An arginine on one strand of the target met an acidic and a basic side chain of the binder at once, in the middle of a site made of strands, loops and a neighbouring helix. The target was a pyridoxamine 5'-phosphate oxidase N-terminal domain-containing protein, and the binder was a nanobody of 115 residues, numbered sequentially along the chain. All structures and all changes in binding described here came from computation rather than measurement.

Target sequence: MPELAEAEARRRFTAARVARLATVDEAGRPHQVPVVCVTVSAEGTGAADRIVTAVDHKPKTTARLKRLRNIAAHPAVCLLADAYDEDWDHLWWVRADGEASVLTPGAADPAVRQAHARAVGLLCAKYPQYRDDPPAGPVIAVTVRRWSGWQARAEPSGRRTPCTPVVPETHEE

Starting nanobody: EVQLVESGGGLVQTGDSLRLSCAASGSDIRFFEMAWFRQAPGKQRELVARVSVNGITYYADFAKVRFTISRDTAKQTVYLQMSSLRPEDTAVYYCAVDDLIEPYWGQGTQVTVSS

Backbone model:
Amino acid sequence: MPELAEAEARRRFTAARVARLATVDEAGRPHQVPVVCVTVSAEGTGAADRIVTAVDHKPKTTARLKRLRNIAAHPAVCLLADAYDEDWDHLWWVRADGEASVLTPGAADPAVRQAHARAVGLLCAKYPQYRDDPPAGPVIAVTVRRWSGWQARAEPSGRRTPCTPVVPETHEE
Amino acid sequence: EVQLVESGGGLVQTGDSLRLSCAASGSDIRFFEMAWFRQAPGKQRELVARVSVNGITYYADFAKVRFTISRDTAKQTVYLQMSSLRPEDTAVYYCAVDDLIEPYWGQGTQVTVSS
Repeated sequence: MPELAEAEARRRFTAARVARLATVDEAGRPHQVPVVCVTVSAEGTGAADRIVTAVDHKPKTTARLKRLRNIAAHPAVCLLADAYDEDWDHLWWVRADGEASVLTPGAADPAVRQAHARAVGLLCAKYPQYRDDPPAGPVIAVTVRRWSGWQARAEPSGRRTPCTPVVPETHEE
Repeated sequence: EVQLVESGGGLVQTGDSLRLSCAASGSDIRFFEMAWFRQAPGKQRELVARVSVNGITYYADFAKVRFTISRDTAKQTVYLQMSSLRPEDTAVYYCAVDDLIEPYWGQGTQVTVSS
């Protein structure tokens, strides 16, 4: 099973348009939703990479509150991005494991407001949909602790297929 | 604007302990990941330790056993407790706060460990 190097996993995650955010509720139950997100690279400074994603600012209170409550109780999260192809030699997935925090737009601390505004700017740059209606609600900021990934076939010619099952078939949300 | 002032550096002998302090102002450190980095002459700046917004600590391999990062949010101060110091720990030590744009750095405090 060819593992992806951390740098390659990061590159593929950064390019992905959709990821799945996993959180855990107070009782330890898993919760997962699709998200759009931006990776903020550390630029070789030794600082951790970050992933930012907006929480829907429109009033759908129950679902919005659950993610935030989960993070407050258990800040450990992960995000998964993958590719399905009918040629299974082209399958891959990448995962970021990290620690989440929440940036609120109306925070009293001006540096928190600046970090929130920066995250919104990055999301608007990556997603045209946000440019007309920028996210106005909280931003989840994930500090990445580990990048992981897998691909079915290593370049240039990974002929041998692992006996273990490949990535499970995904269902789009 | 966030301002960081490091202190507590100095000249010490191999095996000594030293506690560095980083006083923060202009922002509440509770909301940001705080870190210590160091830079030896002719080398690139490298991570020593981090403390997350949730209080979880992370260490570079060379620091895991000998160094402890902590913070006091009431005093708005971050600490680096260093023990069993070695000559290779000689460096300028920088406090940092990471706000998604780029780290803000203090001016640094010199630590020199003699043989």

That arginine was the target's R145, which formed a salt bridge with binder E33 and lay close to binder R50. CDR1 met the target around D109 and V112, and CDR2 gathered around target E99. CDR3 reached from the target's own R50 to the helix bearing A115 and R118. Each mutant carried one substitution and was compared with the parent, the best design up to that point.

## I56→E in CDR2

The I56→E mutant, modelled with the target, appeared to be a weaker binder. Binder I56 had rested against target E99, whereas the mutant found no reliable pose. A second carboxylate beside E99 probably replaced a packing contact with repulsion.

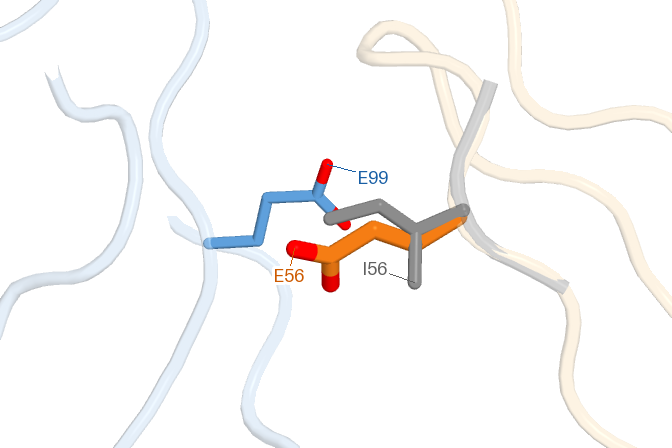
I56→E is shown beside target E99, laid onto the parent's pose, with the old side chain gray, the new one orange and target residues blue. These views use one predicted model apiece and draw its polar contacts as dashes; only those that persist from model to model count as bonds in the text.

## N54→Q in CDR2

For N54→Q, the predicted verdict was worse binding. Binder N54 had lain against target P75 and E99, hydrogen-bonding to E99 and to the backbone of A100. Glutamine kept the amide but added a methylene, and the complex could not be placed with confidence. The longer, more flexible side chain may have fitted this spot poorly.

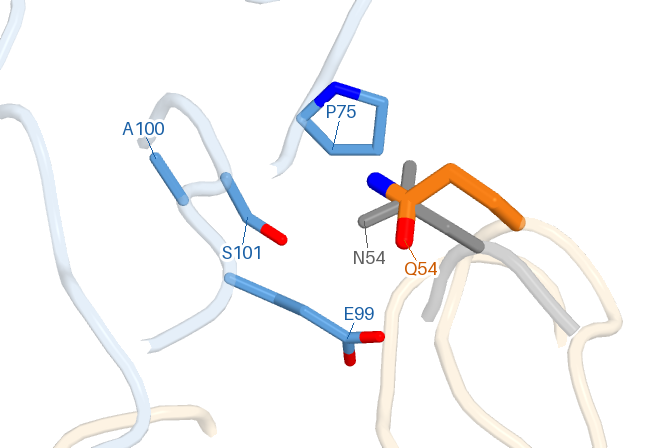
N54→Q is shown with target P75, E99, A100 and S101.

## Y58→P in CDR2

Y58→P brought a computed loss in affinity. The binder's tyrosine had both leaned on target R145 and hydrogen-bonded to it, and with proline no dependable pose emerged. Proline removed the aromatic ring and constrained the backbone, and either change could have been responsible.

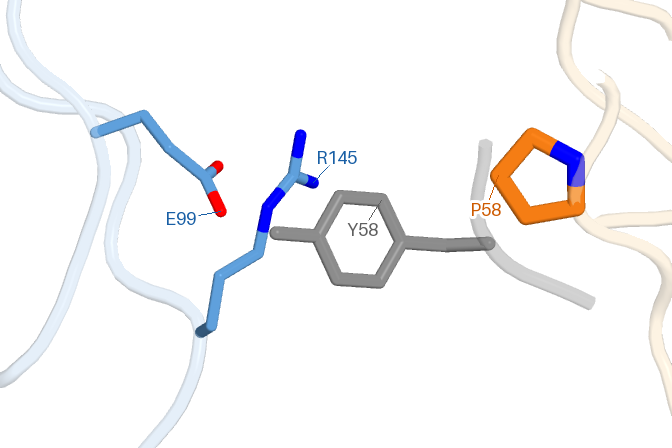
Y58→P is shown with target E99 and R145.

## F32→Y in CDR1

The modelled F32→Y mutant seemed a far weaker binder. Binder F32 had sat on target A111 and V112, but the mutant had no convincing pose. The only addition was a hydroxyl, for which this nonpolar patch presumably offered too little room or no hydrogen-bond partner.

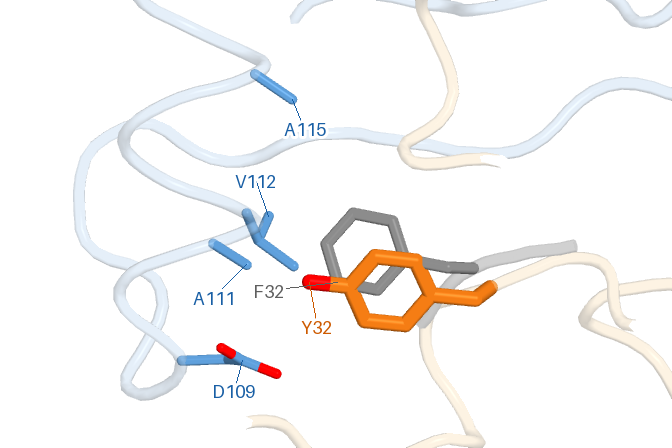
F32→Y is shown with target D109, A111, V112 and A115.

## N54→V in CDR2

With N54→V, predicted binding held about steady. Valine kept none of the asparagine's contacts, and the nanobody shifted. Binder F31 left target D109 and V112, while binder F32 moved from A111 to D109. Binder D98 and D99 gained backbone hydrogen bonds with target R50 and S101, respectively. These gains may have offset the losses, but the parent was retained.

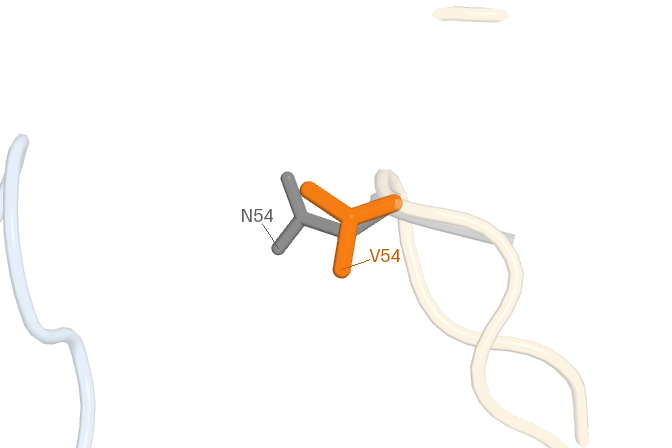
N54→V is shown with the parent laid onto the mutant's pose, where no target residue is near enough to be drawn.

## P103→I in CDR3

P103→I gave a computed gain in affinity. The binder's proline had only grazed target T45 and A47, whereas isoleucine settled against A47. A longer nonpolar side chain seemed to reach this target loop better, although freeing the backbone from proline may also have helped. This mutant became the parent.

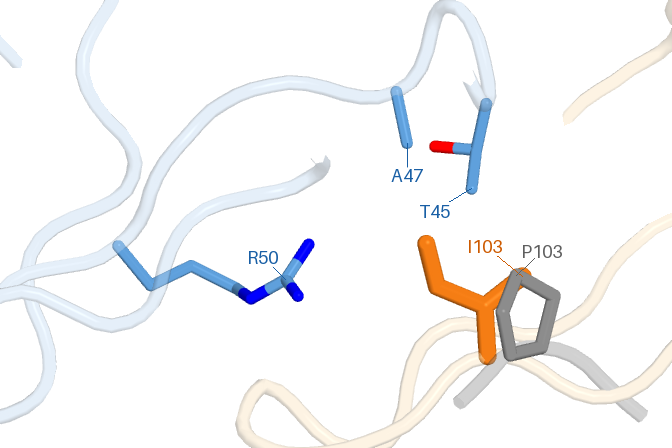
P103→I is shown with target T45, A47 and R50.

## S27→T in CDR1

In the modelled complex, the S27→T mutant appeared to bind more weakly. Binder S27 had hydrogen-bonded to target D109, while threonine merely brushed D109 and A111. Elsewhere, binder N54 lost its hydrogen bond to target E99, and binder R50 came against R145. The added methyl group probably kept the hydroxyl from lining up with the aspartate.

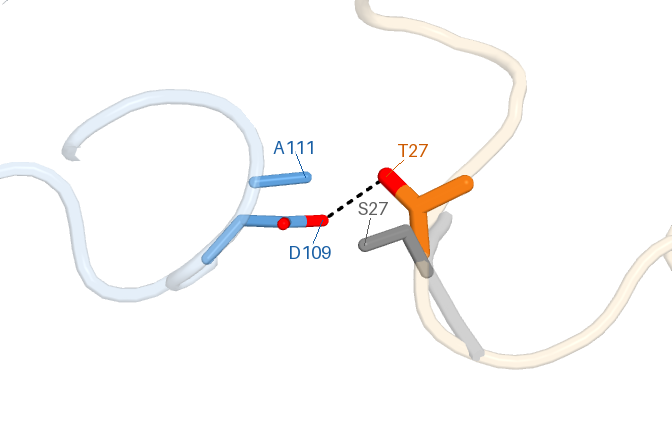
S27→T is shown with target D109 and A111.

## L100→N in CDR3

Predicted binding worsened with L100→N. In this parent, binder L100 lay on target A141. Asparagine kept that contact and added a hydrogen bond to target S101. However, binder N54 lost its hold on target E99, binder Y58 lost its hydrogen bond to R145, and binder E33 approached the like-charged E99. One new polar contact apparently could not make up for less nonpolar surface and a disturbed CDR2.

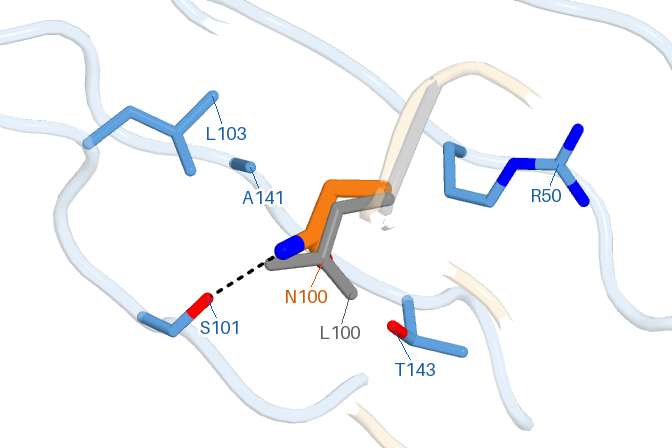
L100→N is shown with target R50, S101, L103, A141 and T143.

## S27→V in CDR1

S27→V caused a large computed loss in affinity. Like threonine, valine hardly touched target D109 and A111, and it had no hydroxyl to offer. Binder D28 now lay near the like-charged D109, and binder R50 again met target R145. Together, the two mutants suggested that this position suited a small, unbranched hydrogen-bond donor.

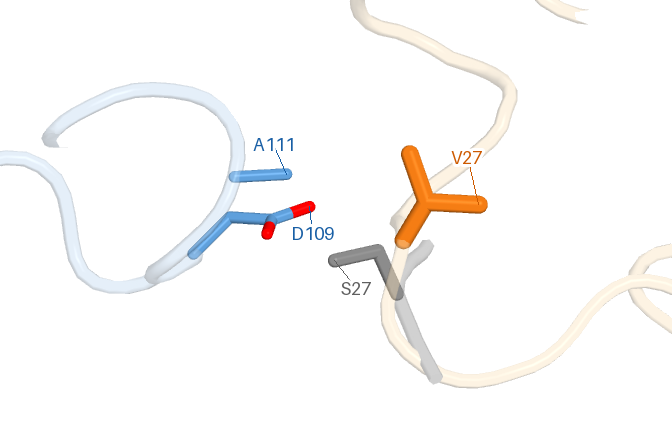
S27→V is shown with target D109 and A111.

## V53→S in CDR2

The V53→S mutant seemed a weaker binder in the model. Binder V53 had rested on target S101, which the smaller serine scarcely reached. Binder S52 and N54 both lost their hydrogen bonds to target E99, N54 also lost its packing there, and binder E33 drew near that glutamate. The valine's bulk may have held its polar neighbours in position.

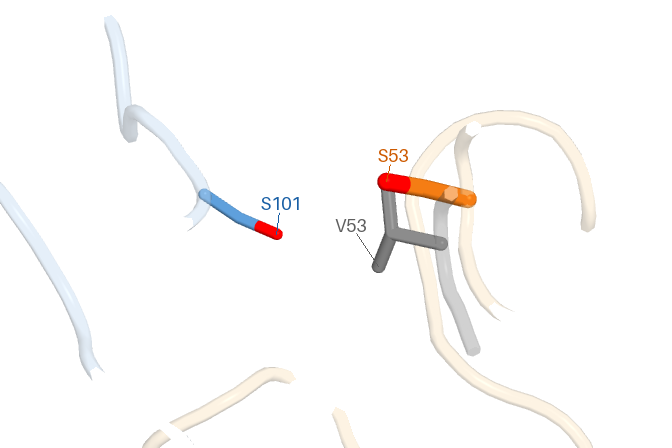
V53→S is shown with target S101.

## Y104→L in CDR3

The prediction for Y104→L was poorer binding. Binder Y104 had hydrogen-bonded to target R118 on the helix, whereas leucine made no lasting contact with the target. Being shorter and wholly nonpolar, it probably had no way to engage the arginine.

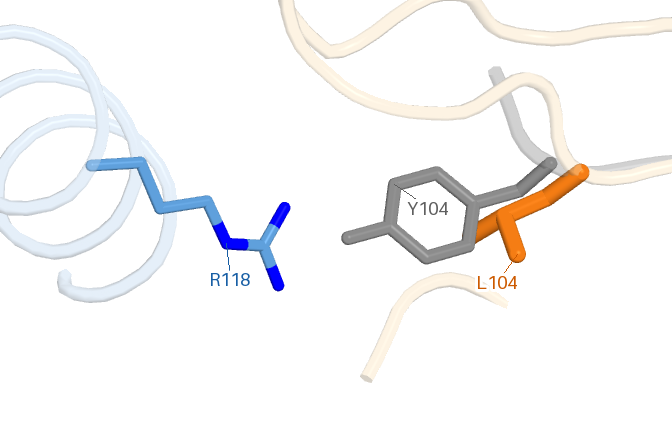
Y104→L is shown with target R118.

## D98→G in CDR3

Computed affinity fell sharply with D98→G. Binder D98 had packed against target R50 and formed a salt bridge with it, and without that side chain the binding mode became uncertain. The charge pair was probably an anchor, though glycine could also have loosened CDR3.

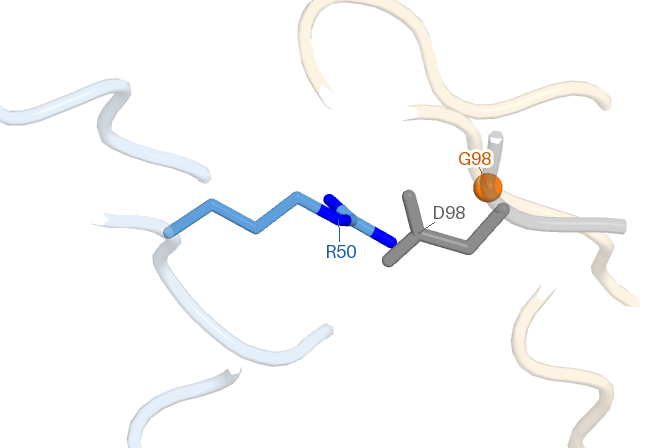
D98→G is shown with target R50.

## Y104→P in CDR3

Modelled with the target, the Y104→P mutant looked a much weaker binder. Proline could not supply the tyrosine's hydrogen bond to target R118, and no trustworthy pose was found. Since leucine had lost the same bond at less cost, proline probably also strained the base of CDR3.

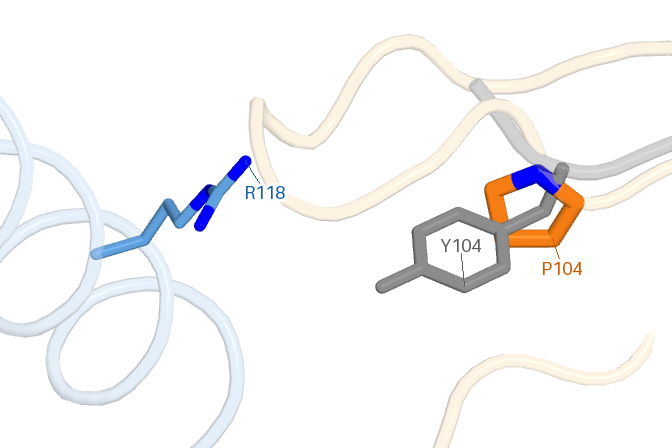
Y104→P is shown with target R118.

## Y58→W in CDR2

For Y58→W, the predicted verdict was improved binding. In the parent, binder Y58 lay against target R145 and hydrogen-bonded to both R145 and E99. Tryptophan made no persistent target contact, although binder R50 now packed against R145. The contacts did not readily explain the gain. This mutant became the parent, carrying I103 and W58.

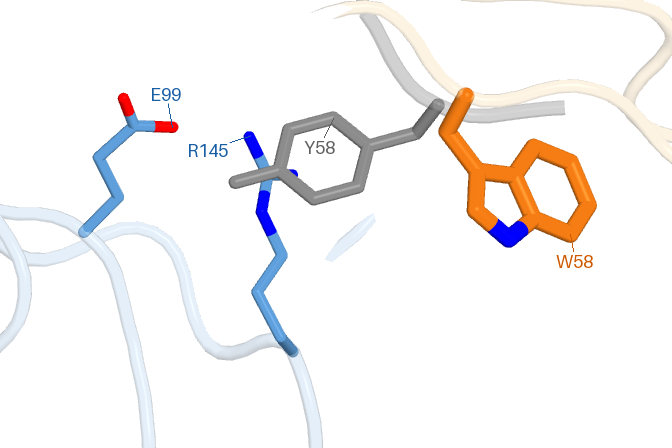
Y58→W is shown with target E99 and R145.

## E33→R in CDR1

E33→R produced a large loss in computed affinity. Binder E33 had formed the salt bridge with target R145, and the mutant yielded no reliable pose. With binder R50 already nearby, reversing the charge probably crowded three arginines together and removed the acid that had balanced them.

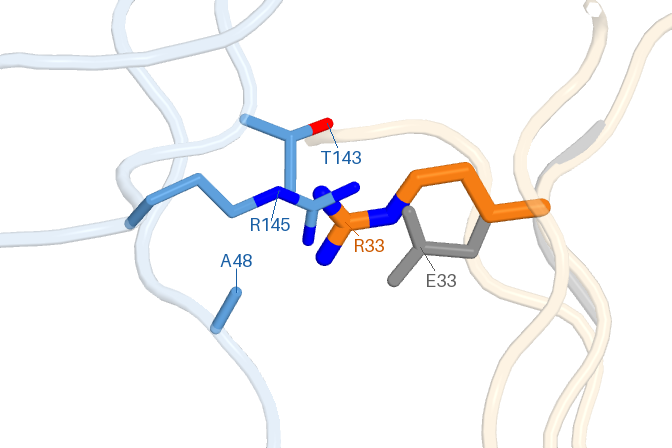
E33→R, laid onto the parent's pose, is shown with target A48, T143 and R145.

## N54→H in CDR2

The modelled N54→H mutant seemed about equal to the parent as a binder. Histidine preserved the packing on target P75 and E99, and traded the hydrogen bond to E99 for bonds to S101 and the backbone of A100. The exchange appeared to be an even one, and N54 was kept.

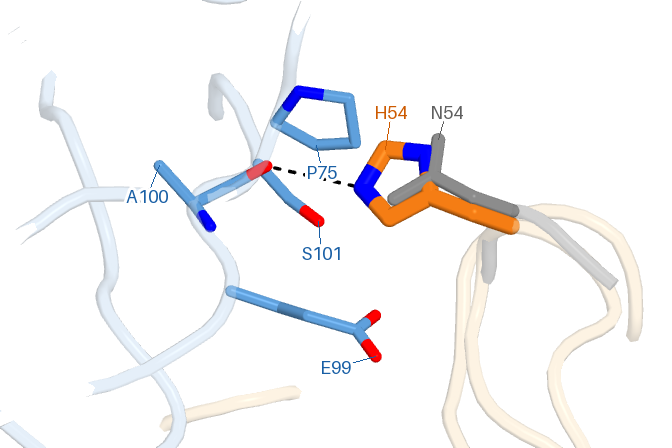
N54→H is shown with target P75, E99, A100 and S101.

## L100→D in CDR3

Predicted binding was far worse with L100→D. Binder L100 had rested on target A141, and the aspartate left the complex without a credible pose. Shielding a carboxylate from water against this partly nonpolar surface would probably cost more than shielding the neutral asparagine tried earlier.

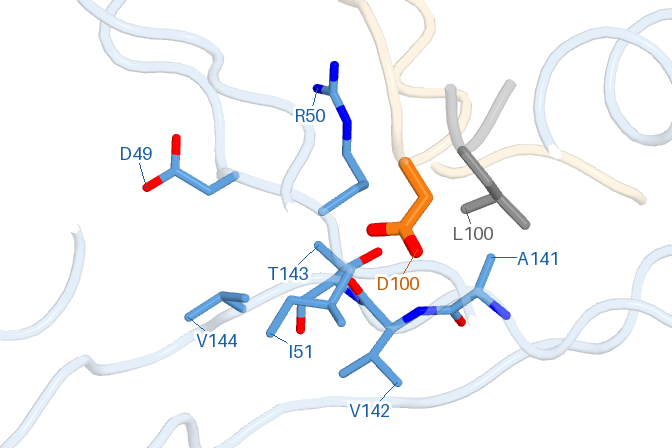
L100→D, laid onto the parent's pose, is shown with target R50, A141, T143 and their neighbours.

## L100→F in CDR3

L100→F gave a large gain in computed affinity. Where leucine had rested on target A141 alone, phenylalanine spread across target R50, S101, L103 and A141. Binder I101 exchanged target L103 for L122, while binder N54 lost its packing on E99 and binder I103 left A47. The broad ring appeared to fill space that leucine had left open, consistent with the poor showing of the smaller polar residues. This mutant became the parent.

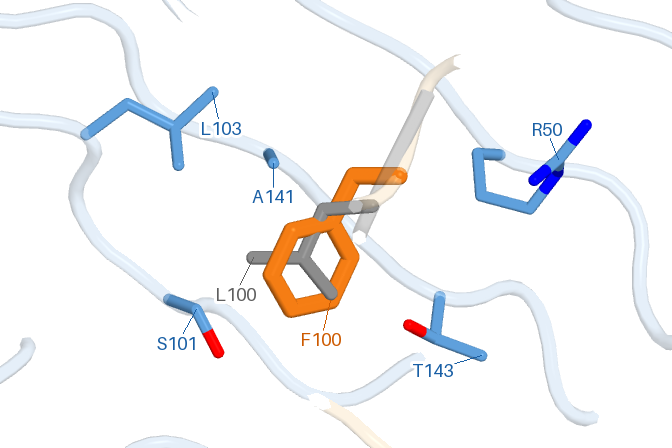
L100→F is shown with target R50, S101, L103, A141 and T143.

## The resulting design

The best design overall combined P103→I, Y58→W and L100→F. It had a confidently modelled interface and was predicted to bind far better than the starting nanobody.

Final nanobody: EVQLVESGGGLVQTGDSLRLSCAASGSDIRFFEMAWFRQAPGKQRELVARVSVNGITWYADFAKVRFTISRDTAKQTVYLQMSSLRPEDTAVYYCAVDDFIEIYWGQGTQVTVSS

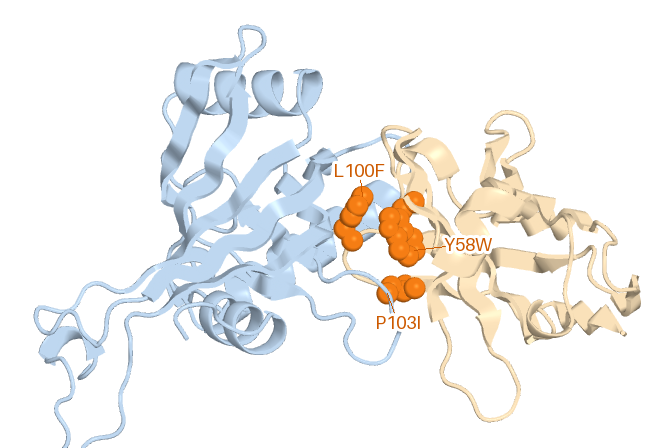
The final complex is shown with the target pale blue, the binder pale orange and the side chains that differ from the start as orange spheres.

## What the target favored

The predictions favored a large nonpolar ring at binder position 100, covering the target's strands around L103 and A141. They also favored acids opposite two target arginines, with binder E33 facing R145 and binder D98 facing R50. Binder Y104 supplied a hydrogen bond to a third arginine, R118. In CDR1, the preferred residues were serine at 27 for target D109 and phenylalanine at 32 for target A111 and V112.

Nonpolar bulk was favored at binder positions 53, 56 and 103, the last lying against target R50 in the final model. Tryptophan was preferred at 58 for reasons that remained unclear. Position 54 accepted histidine, or valine with a shifted pose, but not glutamine.

The predictions argued against placing like charges opposite target E99 or R145, and against small polar or acidic side chains at binder position 100. They likewise disfavored branching at 27, an added hydroxyl at 32, glycine at 98, leucine at 104 and proline at 58 or 104.